The starting design is an 80-residue minibinder modelled against the bacterial transcription termination/antitermination protein NusG. The structures here are computed, so every effect on binding is a prediction rather than a measurement.

Target sequence: MELISLNGHAWYAVYTQVNFEKRVAASLQAQGFEVFLPLMKGWDRRRGVLLWKPAFPRYLFVHCRLTPAEWRAVQKTRGVVEFVGMERPCPIPDEEIRSVWLTLNGTQGEVEGHPLLKVGDRVEVVAGPLKGVVGYLLEIGKQHRLVVGVELLGRAVSATVDAKMVRPCPF

Starting design: MSKHKQVGLAETEMEQNGKKFLLSIRKFVDEDDPENPFYFSNVRPLDGSTDEETIRIIELMSDIAARNPPELFEKIKEEQ

Here is the predicted structure of the unmutated complex.
Amino acid sequence: MELISLNGHAWYAVYTQVNFEKRVAASLQAQGFEVFLPLMKGWDRRRGVLLWKPAFPRYLFVHCRLTPAEWRAVQKTRGVVEFVGMERPCPIPDEEIRSVWLTLNGTQGEVEGHPLLKVGDRVEVVAGPLKGVVGYLLEIGKQHRLVVGVELLGRAVSATVDAKMVRPCPF
Amino acid sequence: MSKHKQVGLAETEMEQNGKKFLLSIRKFVDEDDPENPFYFSNVRPLDGSTDEETIRIIELMSDIAARNPPELFEKIKEEQ
């Protein structure tokens, strides 16, 4: 029996110290890890400017096989607290990672951070700059607001789309 | 486990303030939606840059990549 998929790369969430997301991302990239740090545009009160801020405060994602050596290297990185997961690191579904990327790319980082709320109708964006995004309906009106998140983290981002660009996607 | 399939890699070196960095953009497709690729970029220092120096490049890449990731990927791929 060959279980190639069990030995393949997956996305894992890494929990960081407060305000260490960019530093951890830089350190992991310097070590050769493939990293996704979702960034959104935000007002920085301390600097008084608009800059890129973590869309998921205290979290970033690493794409790896998670060998013992990889686990140790990430864990030793300054600013890393732990991999996310109860007893062991829990992989993040590819669909969630892709939807986060599509949301941020399609809005050029102009999104709002949200806690993941109770599930409404699951929808898919079928046209426009967010085409292909699957999310949950947060508000209904002239424009819909979608929530796209990482369920394990209980965190999400939201974006507004034209109501006519969205269809139900119950599965 | 992963449904992402890497279908391309574009890499180029850049220099900022006398320090060199390897910029990598990986192109992925979802097997269920291969017509909508997505792209992850990474920055690796090549000559011992500090984390702060690397963060500045990550932020620069966020500005550049936000405009048109497919175009950036193809431009870098042509440069090798």

The binder's third strand lies across the target, with Phe38, Tyr39 and Phe40 gathered around the target's Trp101. Its first helix runs beside the target helix bearing Lys22, Arg23 and Ala26, and reaches the target's Trp52. Near the binder's N-terminus, His4 hydrogen-bonds to the target's Trp11 and Asp94. Each candidate is built on the best design so far, the incumbent, and compared with it.

## Candidate 1

The variant with Phe28→Trp, Asp33→His, Arg44→Asp and Ile55→His shows much poorer predicted binding, and cannot be placed reliably on the target. Asp33 gives up a salt bridge to the target's Arg98, and a polar ring replaces Ile55 against the target's Lys22 and Arg23. Either could matter, whereas Phe28 and Arg44 only graze the target.

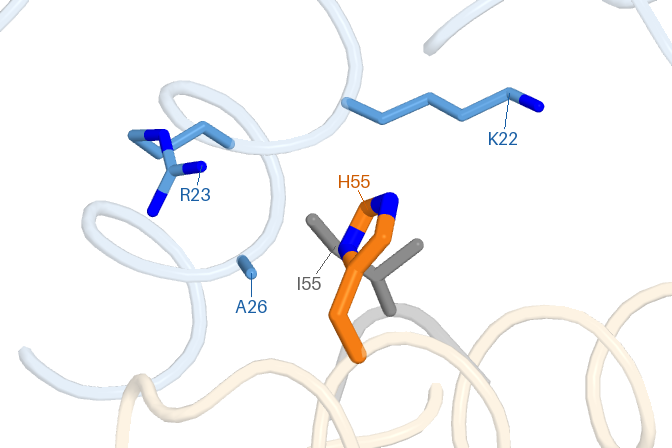
Ile55→His overlaid on the incumbent's pose near the target's Lys22, Arg23 and Ala26, with the old side chain gray, the new one orange and target residues blue. Only one of the repeated predictions is pictured each time, with dashes for its possible hydrogen bonds; the text goes by what most predictions agree on, which may be fewer bonds.

## Candidate 2

Together, Asp33→Asn, Phe38→Glu, Phe40→Arg and Asn42→Gly severely compromise predicted affinity, leaving no dependable pose. In the incumbent, Phe40 nestles among the target's Trp11, Phe36, Ile97 and Trp101, while Phe38 rests against its Arg98 and Trp101. Putting charges on this largely hydrophobic patch is the likeliest problem, though the side-chain interactions of Asp33 and Asn42 change too.

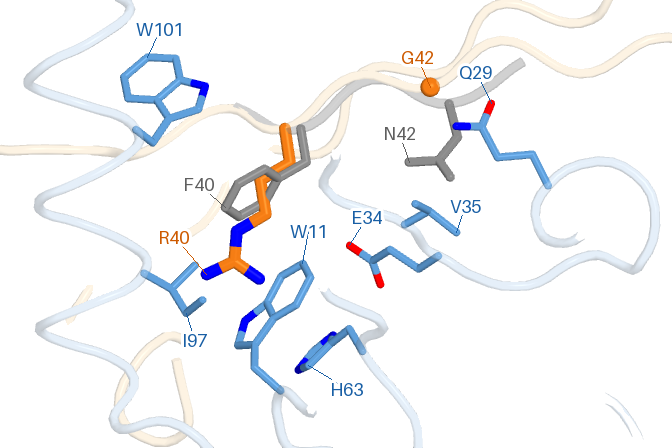
Phe40→Arg and Asn42→Gly overlaid on the incumbent's pose, with the target's Trp11, Gln29, Glu34, Val35, Ile97 and Trp101.

## Candidate 3

If His4→Asn and Asn42→Glu are made, binding is predicted to be far better. Oddly, both positions lose contact. Asn4 gives up the hydrogen bonds to the target's Trp11 and Asp94, and Glu42 lacks the one to the target's Val35 backbone.

The pose shifts, however. The binder's Arg26 gains a salt bridge to the target's Glu34 and its Thr50 meets the target's Ala30, while its Asp51 lets go of the target's Ser27. The gain may come from this reseating, and neither replacement can be credited alone. Both go forward in the new incumbent.

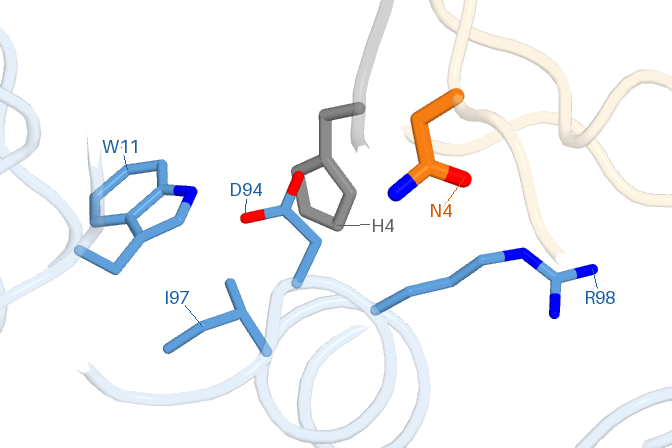
His4→Asn with the target's Trp11, Asp94, Ile97 and Arg98.

## Candidate 4

Engineered into the incumbent, Arg26→Lys, Glu35→Trp, Asn36→His and Phe38→Glu greatly loosen predicted binding, and the placement becomes uncertain. Glu35 and Asn36 hold the target's Lys131 by a salt bridge and a backbone hydrogen bond, and tryptophan cannot supply that charge. Phe38 again loses the ring that lies against the target's Trp101.

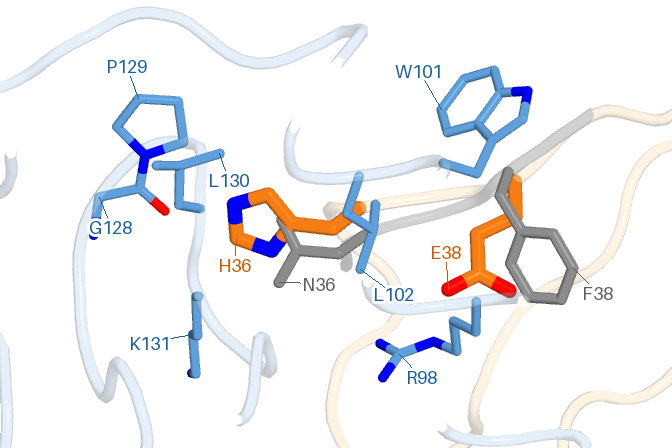
Phe38→Glu and Asn36→His overlaid on the incumbent's pose, with the target's Arg98, Trp101, Leu102 and Lys131.

## Candidate 5

Introduce Tyr39→Phe and Ile58→Met and you get a steep decline in predicted binding, with no credible docked model. Tyr39 touches the target's Trp101 and hydrogen-bonds to it through the backbone, both of which phenylalanine could in principle do. Ile58 fits against the target's Ala26, Gln29 and Ala30, where methionine may sit less well. The contacts do not readily explain so large a drop.

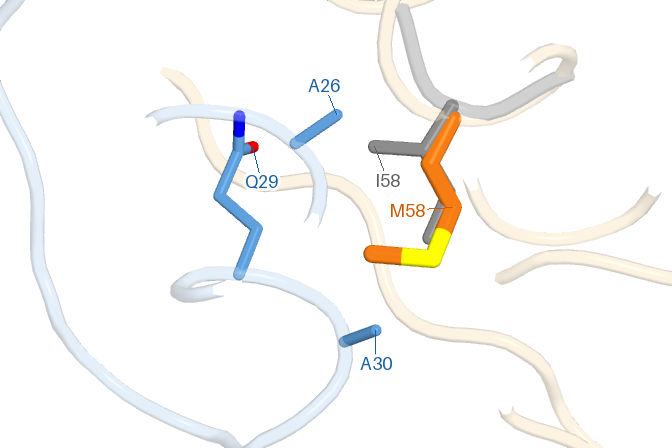
Ile58→Met overlaid on the incumbent's pose, with the target's Ala26, Gln29 and Ala30.

## Candidate 6

Carrying Ser2→Lys and Glu52→Gly, the binder is expected to attach far less firmly, and its pose is unresolved. Neither original residue has a persistent target contact in this incumbent, so the interface offers no explanation. Glycine might destabilize the binder's first helix.

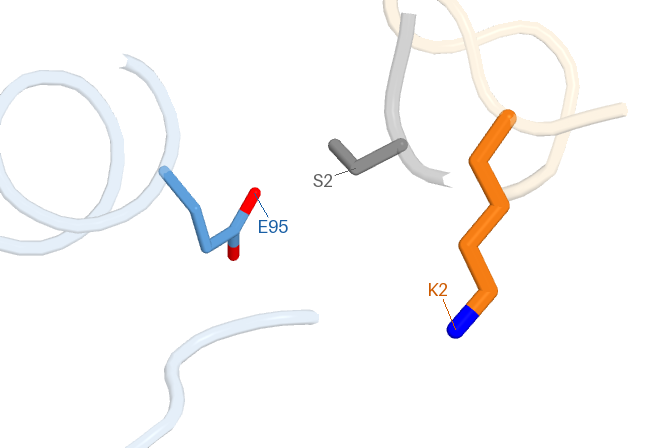
Ser2→Lys overlaid on the incumbent's pose, with the target's Glu95.

## Candidate 7

The variant with Arg26→Lys, Asp33→Glu, Ser41→Asp and Pro45→Thr shows much poorer modelled binding and no trustworthy pose. The first two keep their charges but alter the geometry of salt bridges to the target's Glu34 and Arg98. Asp41 adds a charge near the target's Gln29 and Val35, and Thr45 removes the ring resting on its Ala30. These effects cannot be separated.

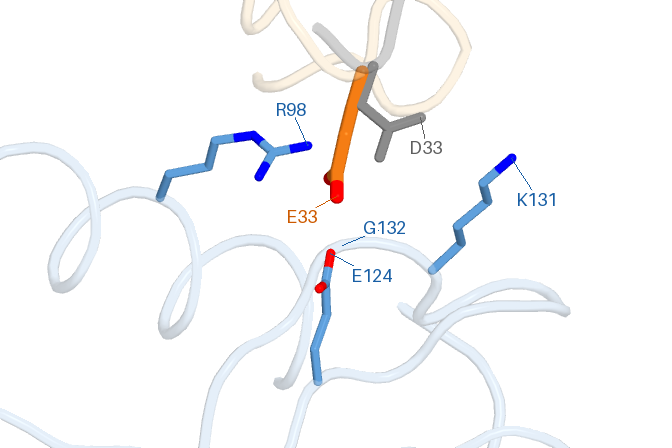
Asp33→Glu overlaid on the incumbent's pose, with the target's Arg98, Glu124, Lys131 and Gly132.

## Candidate 8

The replacements Ser2→Asp, Thr50→Glu, Glu52→Phe and Ser62→Lys sharply reduce predicted affinity, and the complex is poorly defined. Thr50 lies against the target's Ala30 and Ser62 hydrogen-bonds to its Gln29, so long, charged side chains may crowd these close approaches. Positions 2 and 52 have no stable contact to lose.

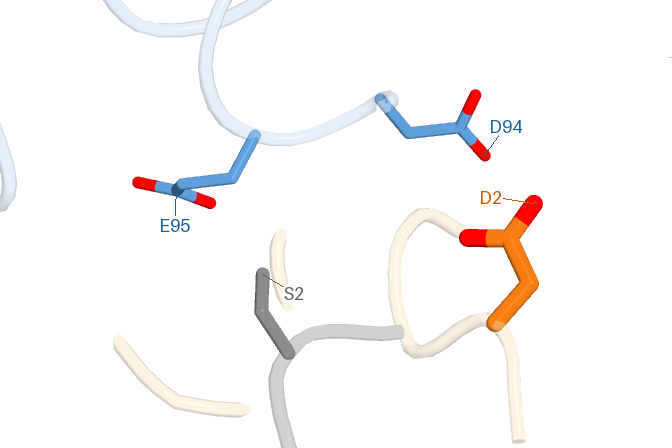
Ser2→Asp overlaid on the incumbent's pose, with the target's Asp94 and Glu95.

## Candidate 9

If Ser2→Asn, Glu35→Asp, Phe40→Arg and Asp63→Glu are made, binding is likely to be far poorer, with no convincing placement. Glu35 and Asp63 retain the charges that pair with the target's Lys131 and Lys22. Arginine in Phe40's hydrophobic site is again the main suspect, since burying its charge should be costly.

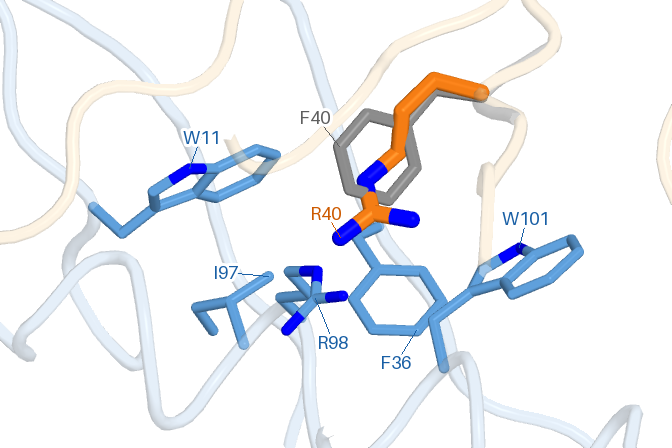
Phe40→Arg overlaid on the incumbent's pose, with the target's Trp11, Phe36, Ile97, Arg98 and Trp101.

## Candidate 10

Built into the incumbent, Asn36→Asp and Tyr39→Met markedly weaken predicted binding and leave the pose in doubt. Asn36 hydrogen-bonds to the backbone of the target's Lys131, and aspartate lacks its side-chain donor. Methionine removes the flat ring that Tyr39 presents to the target's Trp101. Either loss is a plausible cause.

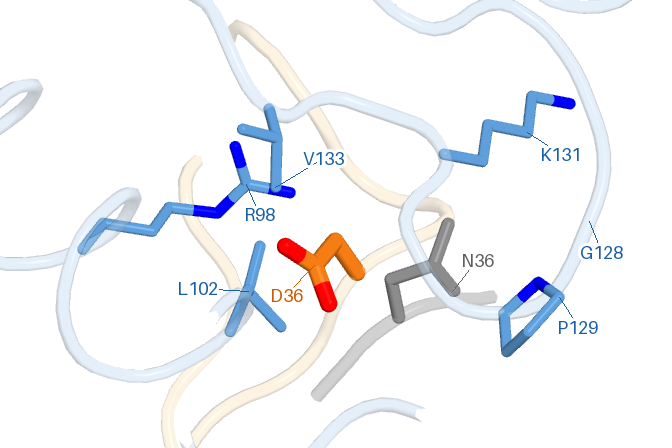
Asn36→Asp overlaid on the incumbent's pose, with the target's Arg98, Leu102, Pro129 and Lys131.

## Candidate 11

Introduce Asn4→Arg and Arg44→His and the prediction is a large decline in binding, without a settled pose. Asn4 only brushes the target's Asp94 and Arg98, and Arg44 its Gln29, so lost contacts explain little. Arginine may be too bulky at position 4, or be repelled by the target's Arg98.

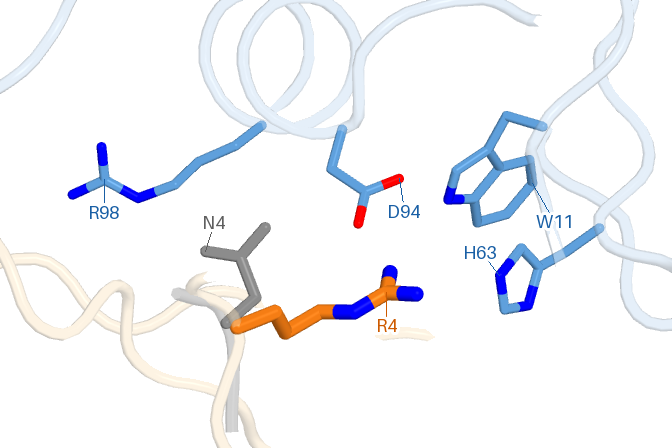
Asn4→Arg overlaid on the incumbent's pose, with the target's Trp11, Asp94 and Arg98.

## Candidate 12

Carrying Ala66→Ser and Pro70→Asp, the binder is predicted to attach much less firmly, although here a pose can still be read. Position 66 skims the target's Leu39 and Asn105 with either side chain. Pro70 rests against the target's Trp101 and Asp70 does not, which suggests that nonpolar cover of this indole matters.

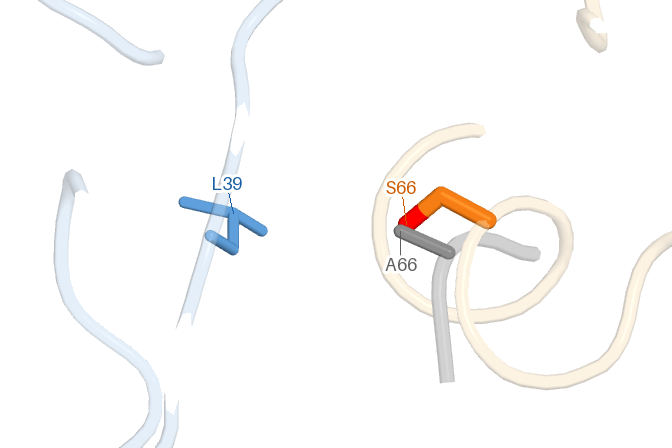
Ala66→Ser with the target's Leu39.

## Candidate 13

The variant with Asn36→Thr, Glu42→Asn, Asp63→Glu and Phe73→Tyr shows better predicted binding. The restored Asn42 again hydrogen-bonds to the target's Val35 backbone and lies against its Gln29 and Glu34, which suits a neutral amide beside an acidic residue. Thr36 trades the target's Lys131 for its hydrophobic Leu102. The longer Glu63 keeps the salt bridge to the target's Lys22 and reaches its Trp52, while position 73 stays out of steady contact.

Elsewhere, the binder's Asn4 now hydrogen-bonds to the target's Asp94, and an unfavorable approach between the binder's Asp30 and the target's Glu95 disappears. The credit cannot be divided, and all four replacements pass into the new incumbent.

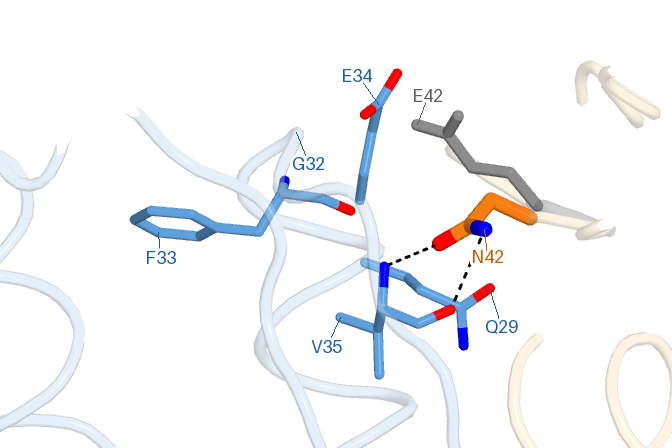
Glu42→Asn with the target's Gln29, Gly32, Phe33, Glu34 and Val35.

## Candidate 14

The pair Asp30→Glu and Arg56→Asp leaves predicted affinity about the same. Glu30 keeps the salt bridge to the target's Arg98, and Asp56 turns a like-charge encounter with the target's Arg23 into another salt bridge. That looks favorable, but an exposed ion pair may be worth little in water. The incumbent stays.

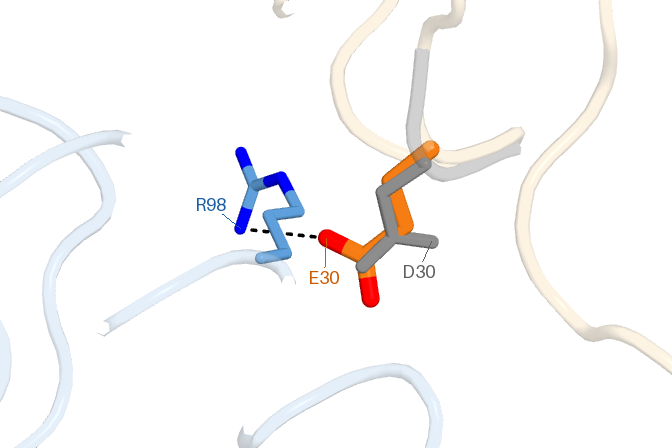
Asp30→Glu with the target's Arg98.

## Candidate 15

If Arg26→Glu, Asn42→Asp, Glu52→Lys and Glu59→Gln are made, binding is expected to be far poorer, with no reliable pose. Glu26 and Asp42 would both bring negative charge to the target's Glu34. Glu52 now pairs with the target's Arg23 and Arg78, which should repel lysine, and Gln59 removes an acid beside its Lys22. Accumulated charge mismatch is a reasonable inference.

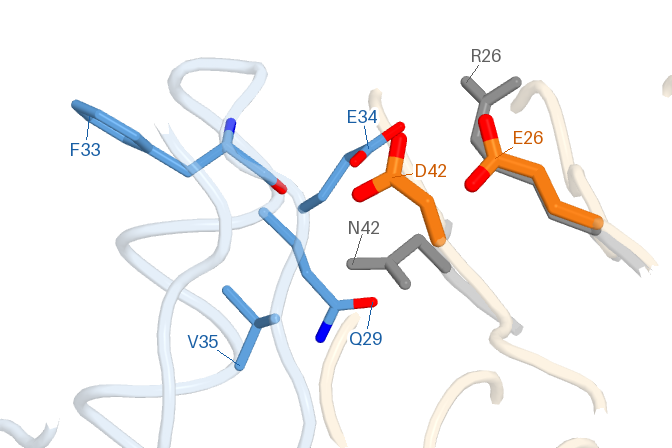
Asn42→Asp and Arg26→Glu overlaid on the incumbent's pose, with the target's Gln29, Phe33, Glu34 and Val35.

## Candidate 16

Engineered into the incumbent, Lys3→His, Arg26→Met, Pro37→Ser and Glu63→Asp greatly loosen modelled binding, and the docking becomes ambiguous. Met26 cannot form a salt bridge with the target's Glu34, and Asp63 may fall short of its Trp52. Lys3 and Pro37 touch the target only lightly, though proline may shape the loop leading into Phe38.

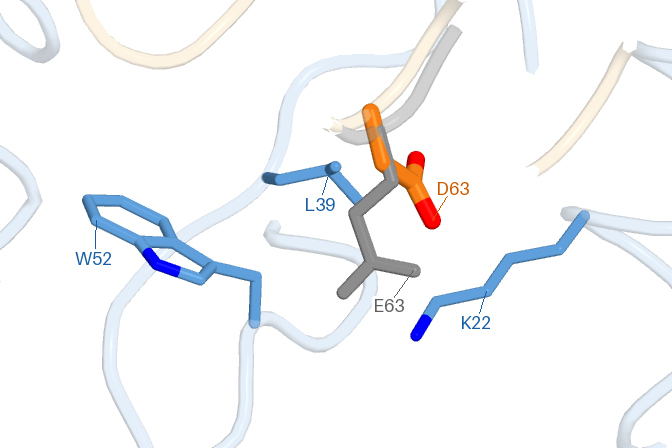
Glu63→Asp overlaid on the incumbent's pose, with the target's Lys22, Leu39 and Trp52.

## Candidate 17

Introduce Lys3→Phe, Thr50→Val, Ile58→Val and Glu63→Asp and you get essentially no shift in predicted binding. Phe3 settles against the target's N-terminal stretch from Leu3 to Leu6, and Val50 touches its Gln31 as well as Ala30. In exchange, the shorter Val58 keeps only the target's Ala26, Asp63 holds its Lys22 but loses Trp52, and the binder's Arg26 parts from the target's Glu34.

Gains and losses may cancel, and the incumbent stays. Evidently Asp63 can be tolerated, and the Arg26 salt bridge is not indispensable.

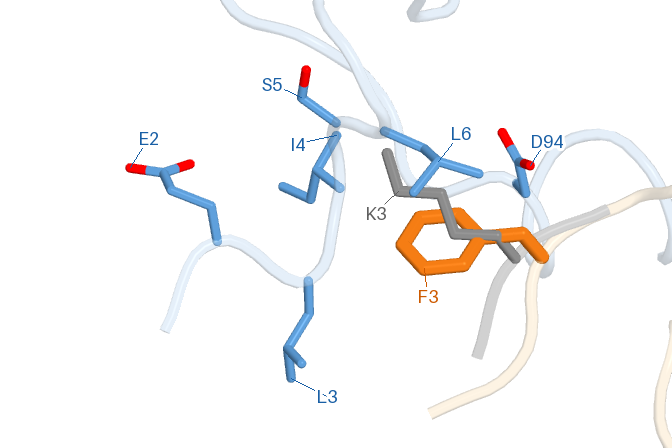
Lys3→Phe with the target's Leu3, Ile4, Ser5, Leu6 and Asp94.

## Candidate 18

Carrying Tyr39→Lys and Thr50→Glu, the binder is predicted to attach far less firmly, with no well-defined pose. Lysine removes the ring beside the target's Trp101, and glutamate puts a charge against its Ala30. Both replace largely nonpolar contacts with charged groups, and either could be responsible.

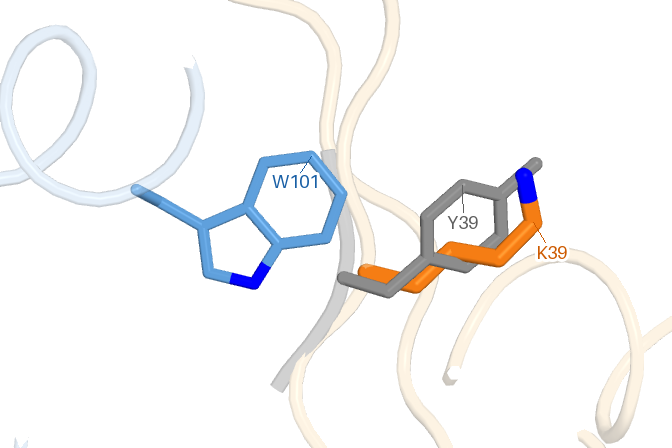
Tyr39→Lys overlaid on the incumbent's pose, with the target's Trp101.

## What the target wants

The best design overall is candidate 13, with a confidently modelled interface and far better predicted binding than the start. It differs from the start by His4→Asn, Asn36→Thr, Asp63→Glu and Phe73→Tyr, since position 42 has returned to asparagine.

Final design: MSKNKQVGLAETEMEQNGKKFLLSIRKFVDEDDPETPFYFSNVRPLDGSTDEETIRIIELMSEIAARNPPELYEKIKEEQ

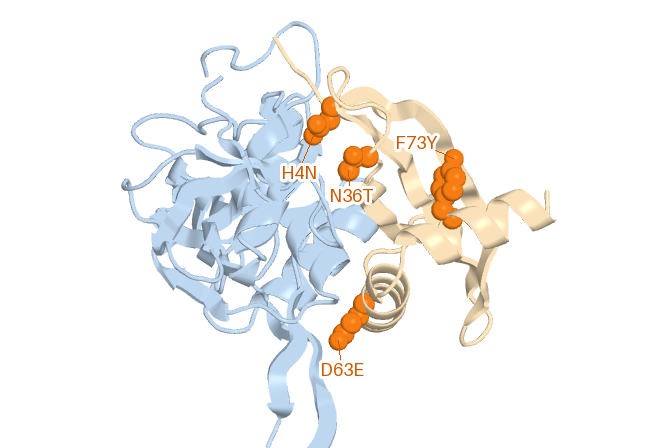
The whole final complex, with the target pale blue, the binder pale orange and side chains that differ from the start as orange spheres.

The predictions favor an aromatic center on the binder's third strand, with Phe38, Tyr39 and Phe40 around the target's Trp101 and the binder's Pro69 and Pro70 adding cover. Along the target's Ala26 to Ala30, they favor compact side chains such as the binder's Pro45, Thr50, Ile55 and Ile58. Modest polar residues suit binder positions 4, 36 and 42, facing the target's Asp94, Leu102 and Val35 backbone respectively.

Around the rim, the models favor complementary charge. Binder acids at 30 and 33 meet the target's Arg98, one at 52 meets its Arg23 and Arg78, and one at 63 meets its Lys22, while the binder's Arg26 faces the target's Glu34. An extra salt bridge does not guarantee a gain.

The predictions argue against charges at binder positions 38 to 40, 50 and 70, and against reversing the rim's paired charges. Even conservative replacement of Tyr39 deserves caution. Every candidate combines replacements, so these preferences are inferred from groups of changes.